The target is a BON domain-containing protein from Chloroflexota.

Target sequence: MIETKTTQSDIDIQAALRQVLTSAEYAPLTHDRRHVEIAVQDGVVTVSGHVKTPQTVLYLRNRAATIPGVKAVQIENLFDDETIRREVGKVIPYGVQVRVEYGTVILTGQIPQDTSVEELVKRVALVPGVHRVITTF

Starting nanobody, numbered sequentially along the chain: QVQLQESGGGLVQAGGSLRLSCAGSGRLSDYAGLAWFRQAPGKEREFVSSIDNIYGITVYRDSVKGRFTIARDNAANAVYLQMNSLKPEDTAVYYCAALGRRSGRAYWGQGTQVTVSS

Predicted structure:
């Protein structure tokens, strides 16, 4: 009895979170989970990587907070493609189209005559969560 | 710090219905979300359902989907769990939880017993 603790170890927390990632509770995780990484240290859960929507970011943060032994959940390095797409849209010129796949930004369409592709790619790469930029022009 | 109190538990025959209520001492809409968990004797506490306060997304444990409905009532400052088509395996203590917006913590109620007889 005394050796039965009321707190879970970091190993138990990580196992429970892996079950959440693989469960049928939340359908968007079926595809997103392989782009998500989880670390646990002293009851602090860090969720990192990429998902498609901000709803999934919130789901993961909230669900992790309910696991016994969790003291805090950190998500500053968990990004969603919908937010990335909107932020990229603020820094691209008219005529350029954006698709985002788990932090890879794909730029297509036509650029204005005076636009440096190199400077555009650098600008897009500064958007939080962008880890690669691909252009067709 | 919210104080949560569950109510509405009891004894019901299989196939019956119960509605659980959870009242908070503070405004429940100020939290990121609300959830129900349950714990049967000798088992670990398990997730039942949640509703987030930002997008209104509901999530259900697979074994209760279609039978249970989570709903929030801002005017009553309460969250409910409507449980239909109850089965003996639904027998457990049911806990309400509020999910901190910035803290990353969950705040738990005291629990209410649900017993489903065959």
């Amino acid at each position: 009895m005394i050796e039965t603790k009321t707190t879970q170890s970091d190993i138990d927390i990580q196992a429970a979170l892996r079950q959440v990632l693989t469960s049928a509770e939340y359908a968007p995780l079926t595809h997103d989970r392989r782009h998500v990484e989880i670390a646990v240290q002293d009851g602090v859960v860090t969720v990192s990587g990429h998902v498609k929507t901000p709803q999934t970011v919130l789901y993961l943060r909230n669900r992790a907070a309910t696991i016994p032994g969790v003291k805090a959940v950190q998500i500053e390095n968990l990004f969603d493609d919908e937010t990335i797409r909107r932020e990229v849209g603020k820094v691209i010129p008219y005529g350029v189209q954006v698709r985002v796949e788990y932090g890879t930004v794909i730029l297509t369409g036509q650029i204005p005559q005076d636009t440096s592709v190199e400077e555009l790619v650098k600008r897009v790469a500064l958007v939080p969560g962008v880890h690669r930029v691909i252009t067709t022009f | 710090q919210v104080q949560l109190q569950e109510s509405g538990g009891g004894l019901v025959q299989a196939g019956g219905s119960l509605r659980l209520s959870c009242a908070g001492s503070g405004r429940l809409s100020d939290y990121a979300g609300l959830a129900w968990f349950r714990q049967a004797p000798g088992k670990e506490r398990e997730f039942v359902s949640s509703i987030d306060n930002i997008y209104g997304i509901t999530v259900y444990r697979d074994s209760v989907k279609g039978r249970f409905t989570i709903a929030r009532d801002n005017a009553a400052n309460a969250v409910y769990l409507q449980m239909n088509s109850l089965k003996p395996e639904d027998t457990a203590v049911y806990y309400c939880a509020a999910l901190g917006r910035r803290s990353g913590r969950a705040y738990w109620g005291q629990g209410t017993q649900v017993t489903v007889s065959s």

All structures and outcomes below are model predictions, and none has been checked by experiment.

## Step 1: Position 104

Gly104→Ser, in the binder's CDR3, ranks lower than the starting design. Serine adds a hydroxyl and restricts a flexible backbone, but neither version settles reliably on the target, so no contact explains the drop.

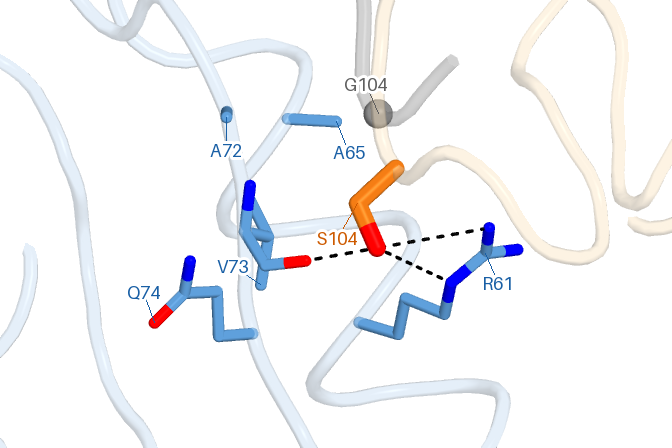
Gly104→Ser near target Arg61, Ala72 and Val73, with the old side chain gray, the new one orange and target residues blue. In every panel, a dashed line is a polar contact in that particular model; only those that persist from model to model count as bonds in the text.

## Step 2: Positions 52, 100 and 104

Asp52→Tyr in CDR2, with Gly100→Glu and Gly104→Trp in CDR3, is predicted to bind worse. The set adds two aromatic rings and moves a negative charge. Placement remains uncertain, and the three effects cannot be separated.

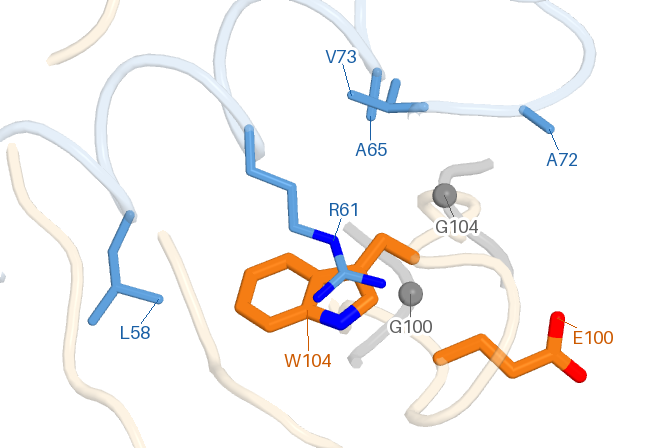
Gly104→Trp and Gly100→Glu with target Leu58, Arg61 and Val73.

## Step 3: Position 32

Ala32→Gly in CDR1 also ranks lower. Removing the methyl group may loosen the loop, though there is no dependable interface against which to check that idea.

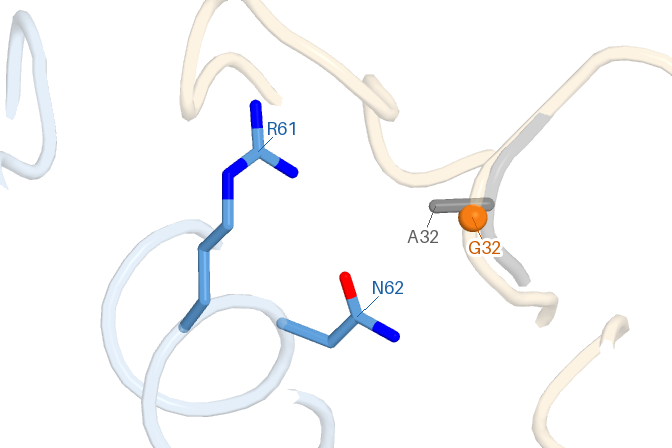
Ala32→Gly with target Arg61 and Asn62.

## Step 4: Position 104

With Gly104→Ala, the ranking is essentially unchanged. One extra methyl group in CDR3 does not give the binder a defined position, and the starting sequence remains the working design.

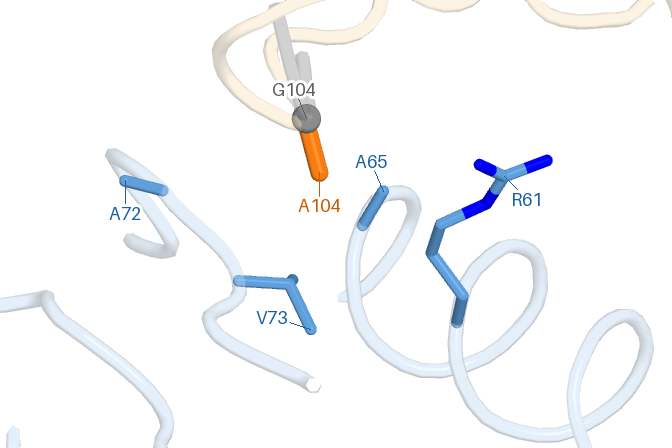
Gly104→Ala with target Arg61, Ala65, Ala72 and Val73.

## Step 5: Position 101

Arg101→Phe in CDR3 weakens the modelled interaction. A flexible, positive side chain becomes a hydrophobic ring, but neither can be assigned a trustworthy partner on the target.

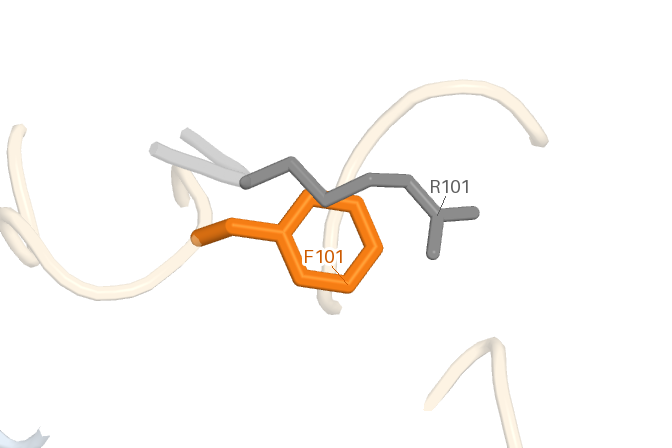
Arg101→Phe, with the old binder laid onto the new pose and no target residue close enough to draw.

## Step 6: Position 99

Leu99→Lys is predicted to bind worse. This CDR3 substitution makes the opposite trade, giving up hydrophobic surface for a charge. The binding mode is still unresolved, so the cause is open.

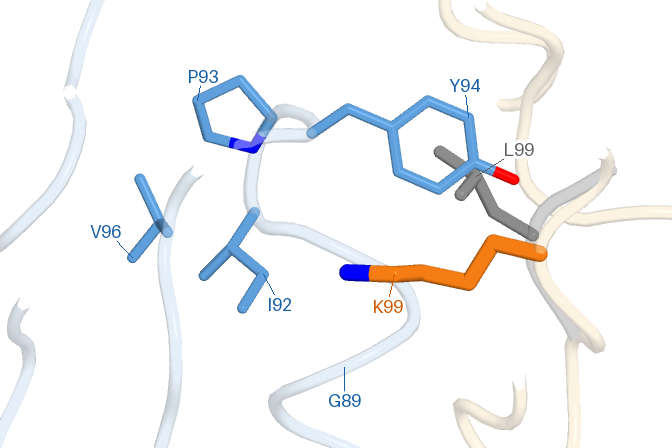
Leu99→Lys near target Ile92, Pro93 and Tyr94, with the old binder laid onto the new pose.

## Step 7: Positions 33, 103 and 104

Gly33→Ser in CDR1, with Ser103→Thr and Gly104→Ser in CDR3, ranks higher and becomes the working design. The binder now has a credible position on the target. Its Ser33 hydrogen-bonds to Arg61 on a target helix, while Thr103 grazes target Lys71 and Ala72. Ser104 rests against Val73, on a target strand, and hydrogen-bonds to its backbone.

Small hydroxyl-bearing residues can make such bonds without needing much room. Gly104→Ser alone ranked lower in step 1, so the gain seems to need one or both of the other substitutions.

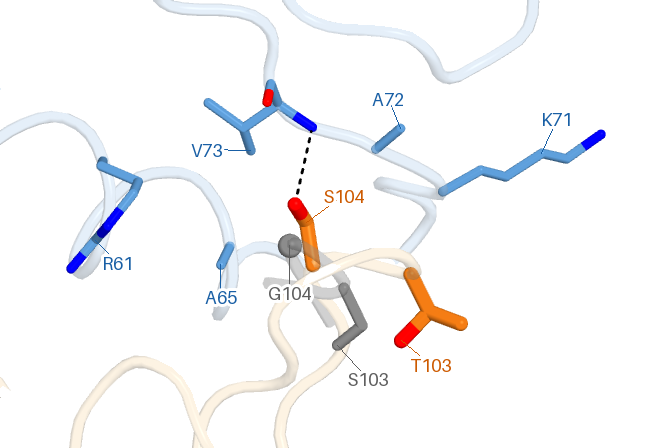
Gly104→Ser and Ser103→Thr with target Arg61, Lys71, Ala72 and Val73.

## Step 8: Position 104

Ser104→Thr leaves the modelled interaction about as strong as before. Threonine stays against target Val73 but loses the hydrogen bond to its backbone, while the binder's framework Phe37 gains contact with target Arg63. Either the changes offset each other or the bond contributes little. The working design keeps Ser104.

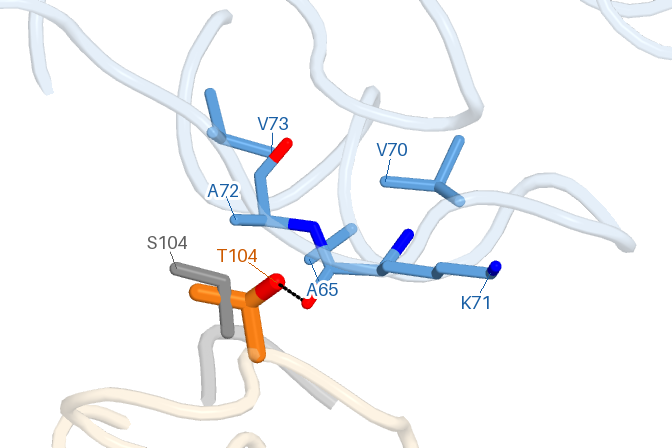
Ser104→Thr with target Ala65, Ala72 and Val73.

## Step 9: Positions 33, 50 and 52

Ser33→Ala, combined with Ser50→Arg and Asp52→Leu in CDR2, ranks far lower, and the binder loses its defined placement. In the working design, Ser33 hydrogen-bonds to target Arg61, Ser50 hydrogen-bonds to target Asn62, and Asp52 lies against target Leu58.

All three therefore face the same helix. A long arginine could crowd it, and both serine hydroxyls are gone, but no single substitution can be blamed.

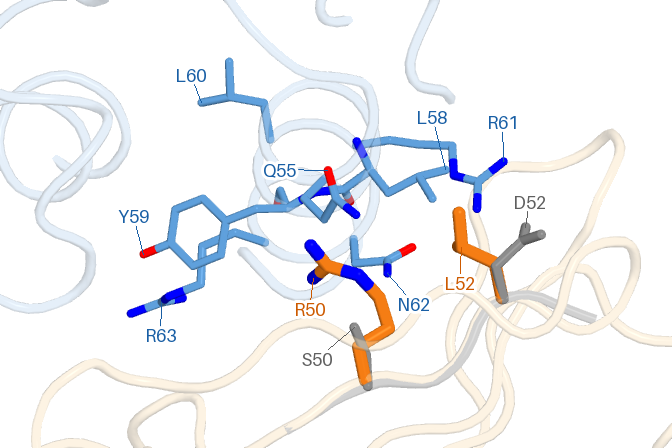
Ser50→Arg and Asp52→Leu near target Leu58, Arg61 and Asn62, with the variant laid onto the earlier pose.

## Step 10: Position 104

Ser104→Trp ranks about level with the working design and is not kept. The indole ring touches both Arg61 and Val73 of the target, while serine's bond to the Val73 backbone disappears. The site apparently has room for a large side chain, although size alone brings no gain.

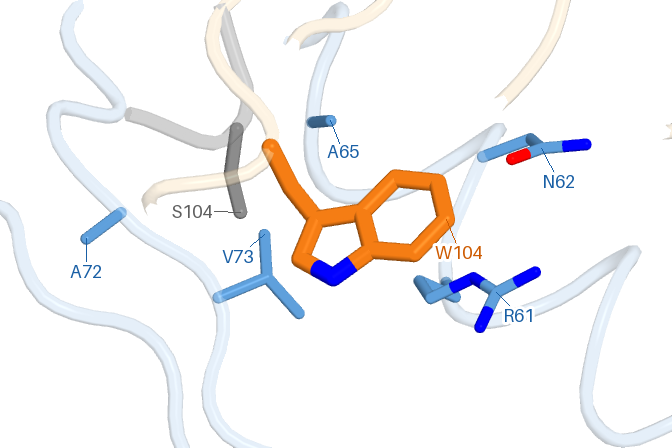
Ser104→Trp with target Arg61, Ala65 and Val73.

## Step 11: Positions 33, 99 and 104

The combination of Ser33→Ala, Leu99→Arg and Ser104→Asn is predicted to bind much worse. No reliable arrangement survives to replace the old contacts of Ser33 with target Arg61, Leu99 with target Asn62, and Ser104 with target Val73.

Arginine at 99 would bring positive charge toward a helix that already carries arginines, which may be unfavorable. Ser33→Ala is shared with step 9 and is another suspect, but neither step isolates it.

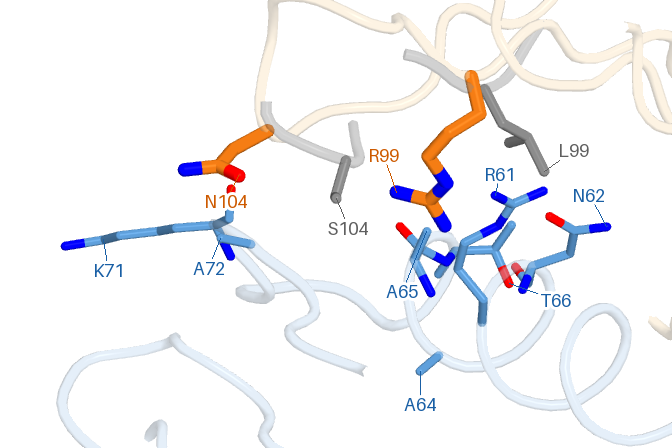
Ser104→Asn and Leu99→Arg near target Arg61, Asn62 and Ala65, with the variant laid onto the earlier pose.

## Step 12: Positions 33, 52 and 59

With Ser33→Asn, Asp52→Ser and Val59→Arg, the modelled interaction gets much weaker, and the binder's position becomes uncertain. In the working design, CDR2 Val59 nestles against target Tyr26, Gln55 and Tyr59, a partly aromatic patch that plausibly suits a compact hydrophobic residue better than a long, charged one. The other two substitutions alter residues that meet target Arg61 and Leu58, so the loss may have several causes.

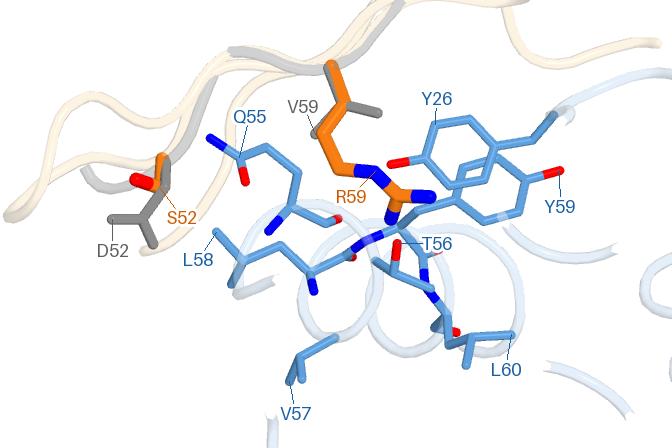
Val59→Arg and Asp52→Ser near target Tyr26, Gln55, Leu58 and Tyr59, with the variant laid onto the earlier pose.

## Step 13: Position 104

Ser104→Met makes no appreciable difference to the ranking, so serine stays. Like tryptophan, methionine reaches target Arg61 and Val73 and gives up the backbone hydrogen bond. Binder Phe37 again picks up target Arg63. The added nonpolar contact may only just repay the lost bond.

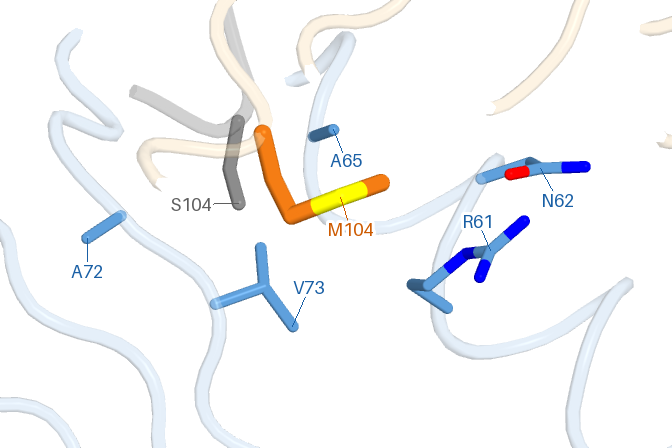
Ser104→Met with target Arg61, Ala65 and Val73.

## Step 14: Position 33

Ser33→Arg ranks far lower, and the model can no longer place the binder with confidence. This time the CDR1 position changes alone, so the effect belongs to it. Serine hydrogen-bonds to target Arg61, whereas arginine would put a bulky positive group beside that positive residue. Crowding and charge repulsion are both plausible causes.

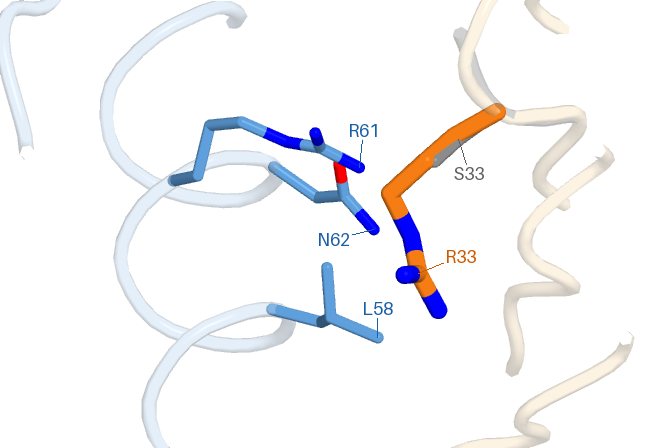
Ser33→Arg near target Leu58, Arg61 and Asn62, with the variant laid onto the earlier pose.

## Step 15: Position 104

Ser104→Phe is predicted to bind much better and enters the working design. The ring lies against target Arg61 and Val73, replacing serine's hydrogen bond to the Val73 backbone. Binder Thr103 now sits firmly against target Ala72, and binder Phe37 meets target Arg63.

An aromatic ring suits both valine's methyl groups and the long arginine side chain. Yet tryptophan and methionine reach the same two residues without a gain, so the partners alone do not explain the result. Phenylalanine may fit best because it is more rigid than methionine and smaller than tryptophan.

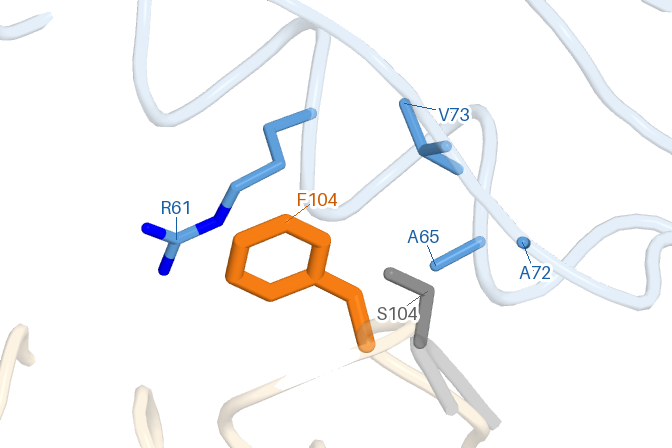
Ser104→Phe with target Arg61, Ala65, Ala72 and Val73.

## Step 16: Position 50

Ser50→Ala strengthens the modelled interaction and is carried forward. In the Phe104 design, Ser50 only brushes target Asn62, whereas alanine makes a nonpolar contact with target Leu58. Binder Val59 also gains Leu58, and Phe104 extends to target Ile75.

Meanwhile, binder Ser33 loses hydrogen bonds to target Arg61 and Asn62, and binder Phe37 loses target Arg63. Removing an underused hydroxyl probably allows closer hydrophobic packing that outweighs those losses. The Ser33 bonds thus appear dispensable in this background.

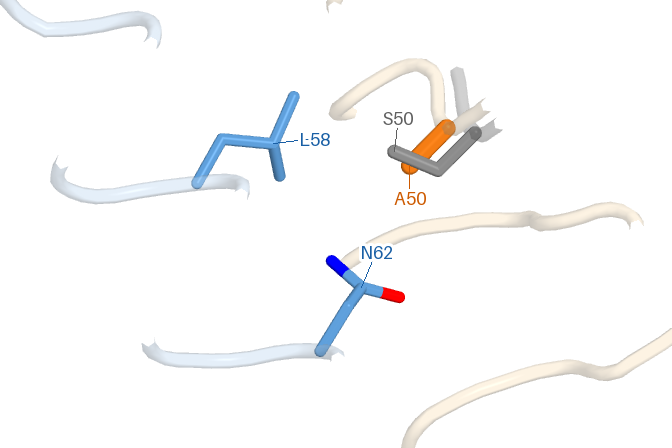
Ser50→Ala with target Leu58 and Asn62.

## Step 17: Positions 33, 59 and 103

Together, Ser33→Gly, Val59→Phe and Thr103→Arg rank far lower and leave the binding mode unresolved. Before the change, Ser33 only skims the target helix, and Val59 fits among target Tyr26, Gln55, Leu58 and Tyr59. Thr103 contacts target Ala72 and forms a backbone-to-backbone hydrogen bond with Val73.

Phenylalanine may overfill the valine's site, arginine may disturb the pairing with the strand, and glycine may loosen CDR1. This step cannot distinguish among them.

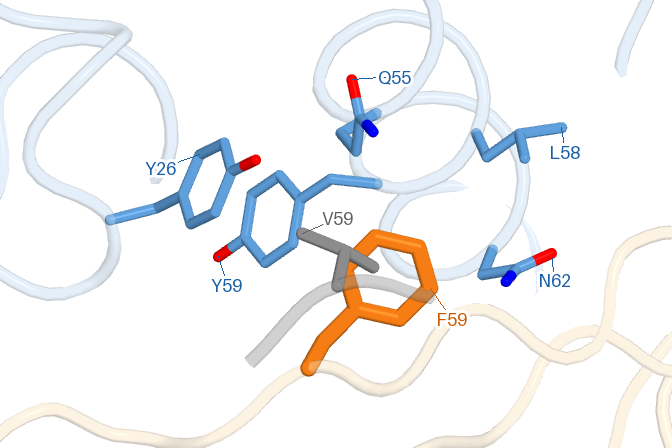
Val59→Phe with target Tyr26, Gln55, Leu58 and Tyr59.

## Step 18: Position 59

Val59→Gly is predicted to bind much worse. Without a side chain, this position loses target Tyr26, Gln55 and Tyr59 and keeps only a glancing contact with Leu58. Binder Asp52 also leaves Leu58.

Binder Ser33 regains a hydrogen bond to target Asn62, and Asp52 forms a salt bridge with target Arg61, but these do not compensate. As in step 16, nonpolar packing around Leu58 seems to matter more than nearby polar bonds.

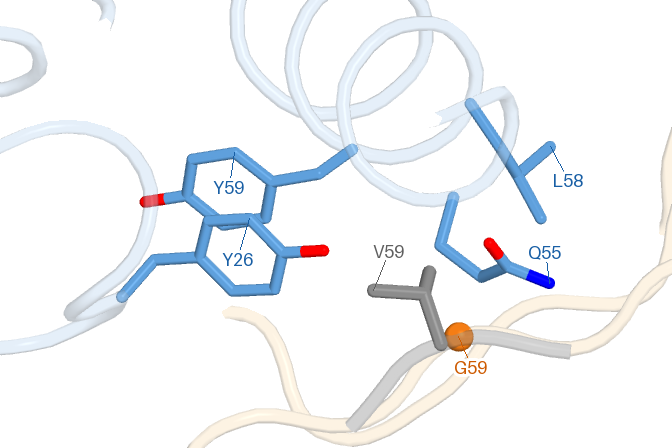
Val59→Gly with target Tyr26, Gln55, Leu58 and Tyr59.

## The resulting design

The best design is the one from step 16. It carries Gly33→Ser, Ser50→Ala, Ser103→Thr and Gly104→Phe, ranks far above the start, and has a confidently predicted interface.

Final sequence: QVQLQESGGGLVQAGGSLRLSCAGSGRLSDYASLAWFRQAPGKEREFVSAIDNIYGITVYRDSVKGRFTIARDNAANAVYLQMNSLKPEDTAVYYCAALGRRTFRAYWGQGTQVTVSS

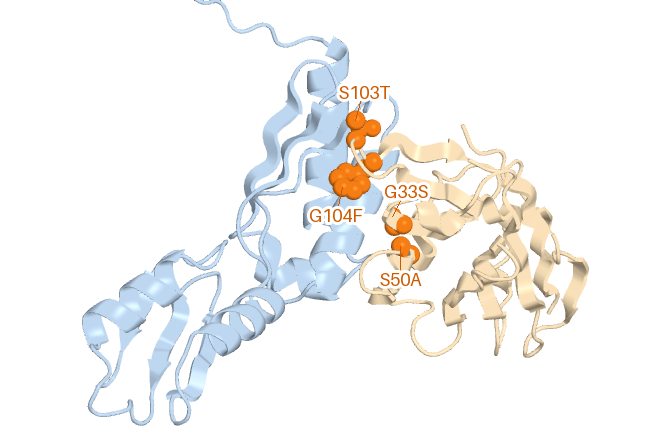
The whole final complex, with the target pale blue, the binder pale orange and side chains that differ from the start shown as orange spheres.

## What this target wants

The predictions favor a binder that covers the target helix from Pro54 to Thr66 with mostly nonpolar side chains. Near target Leu58, that means a small residue such as Ala50 and a compact hydrophobic one such as Val59, which also reaches target Tyr26, Gln55 and Tyr59. In CDR3, they favor phenylalanine at 104, against target Arg61, Val73 and Ile75, while Thr103 pairs its backbone with the target strand. Small, uncharged serine is the best-supported choice at binder position 33.

Unchanged residues complete the modelled interface, although their individual contributions are not isolated. Binder Asp52, Ile57 and Leu99 lie along the helix, and framework Phe37, Arg45, Phe47 and Trp108 meet its later turns. The binder's own Arg61 forms a salt bridge with target Glu25, and binder Asp62 hydrogen-bonds to the backbone of target Glu25 and Ala27.

The predictions argue against arginine at binder position 33 and glycine at 59. Arginine at 50, 59, 99 or 103 and phenylalanine at 59 also accompany large losses, but only in combination with other substitutions. Overall, the models favor well-fitted nonpolar packing, even at the cost of a hydrogen bond.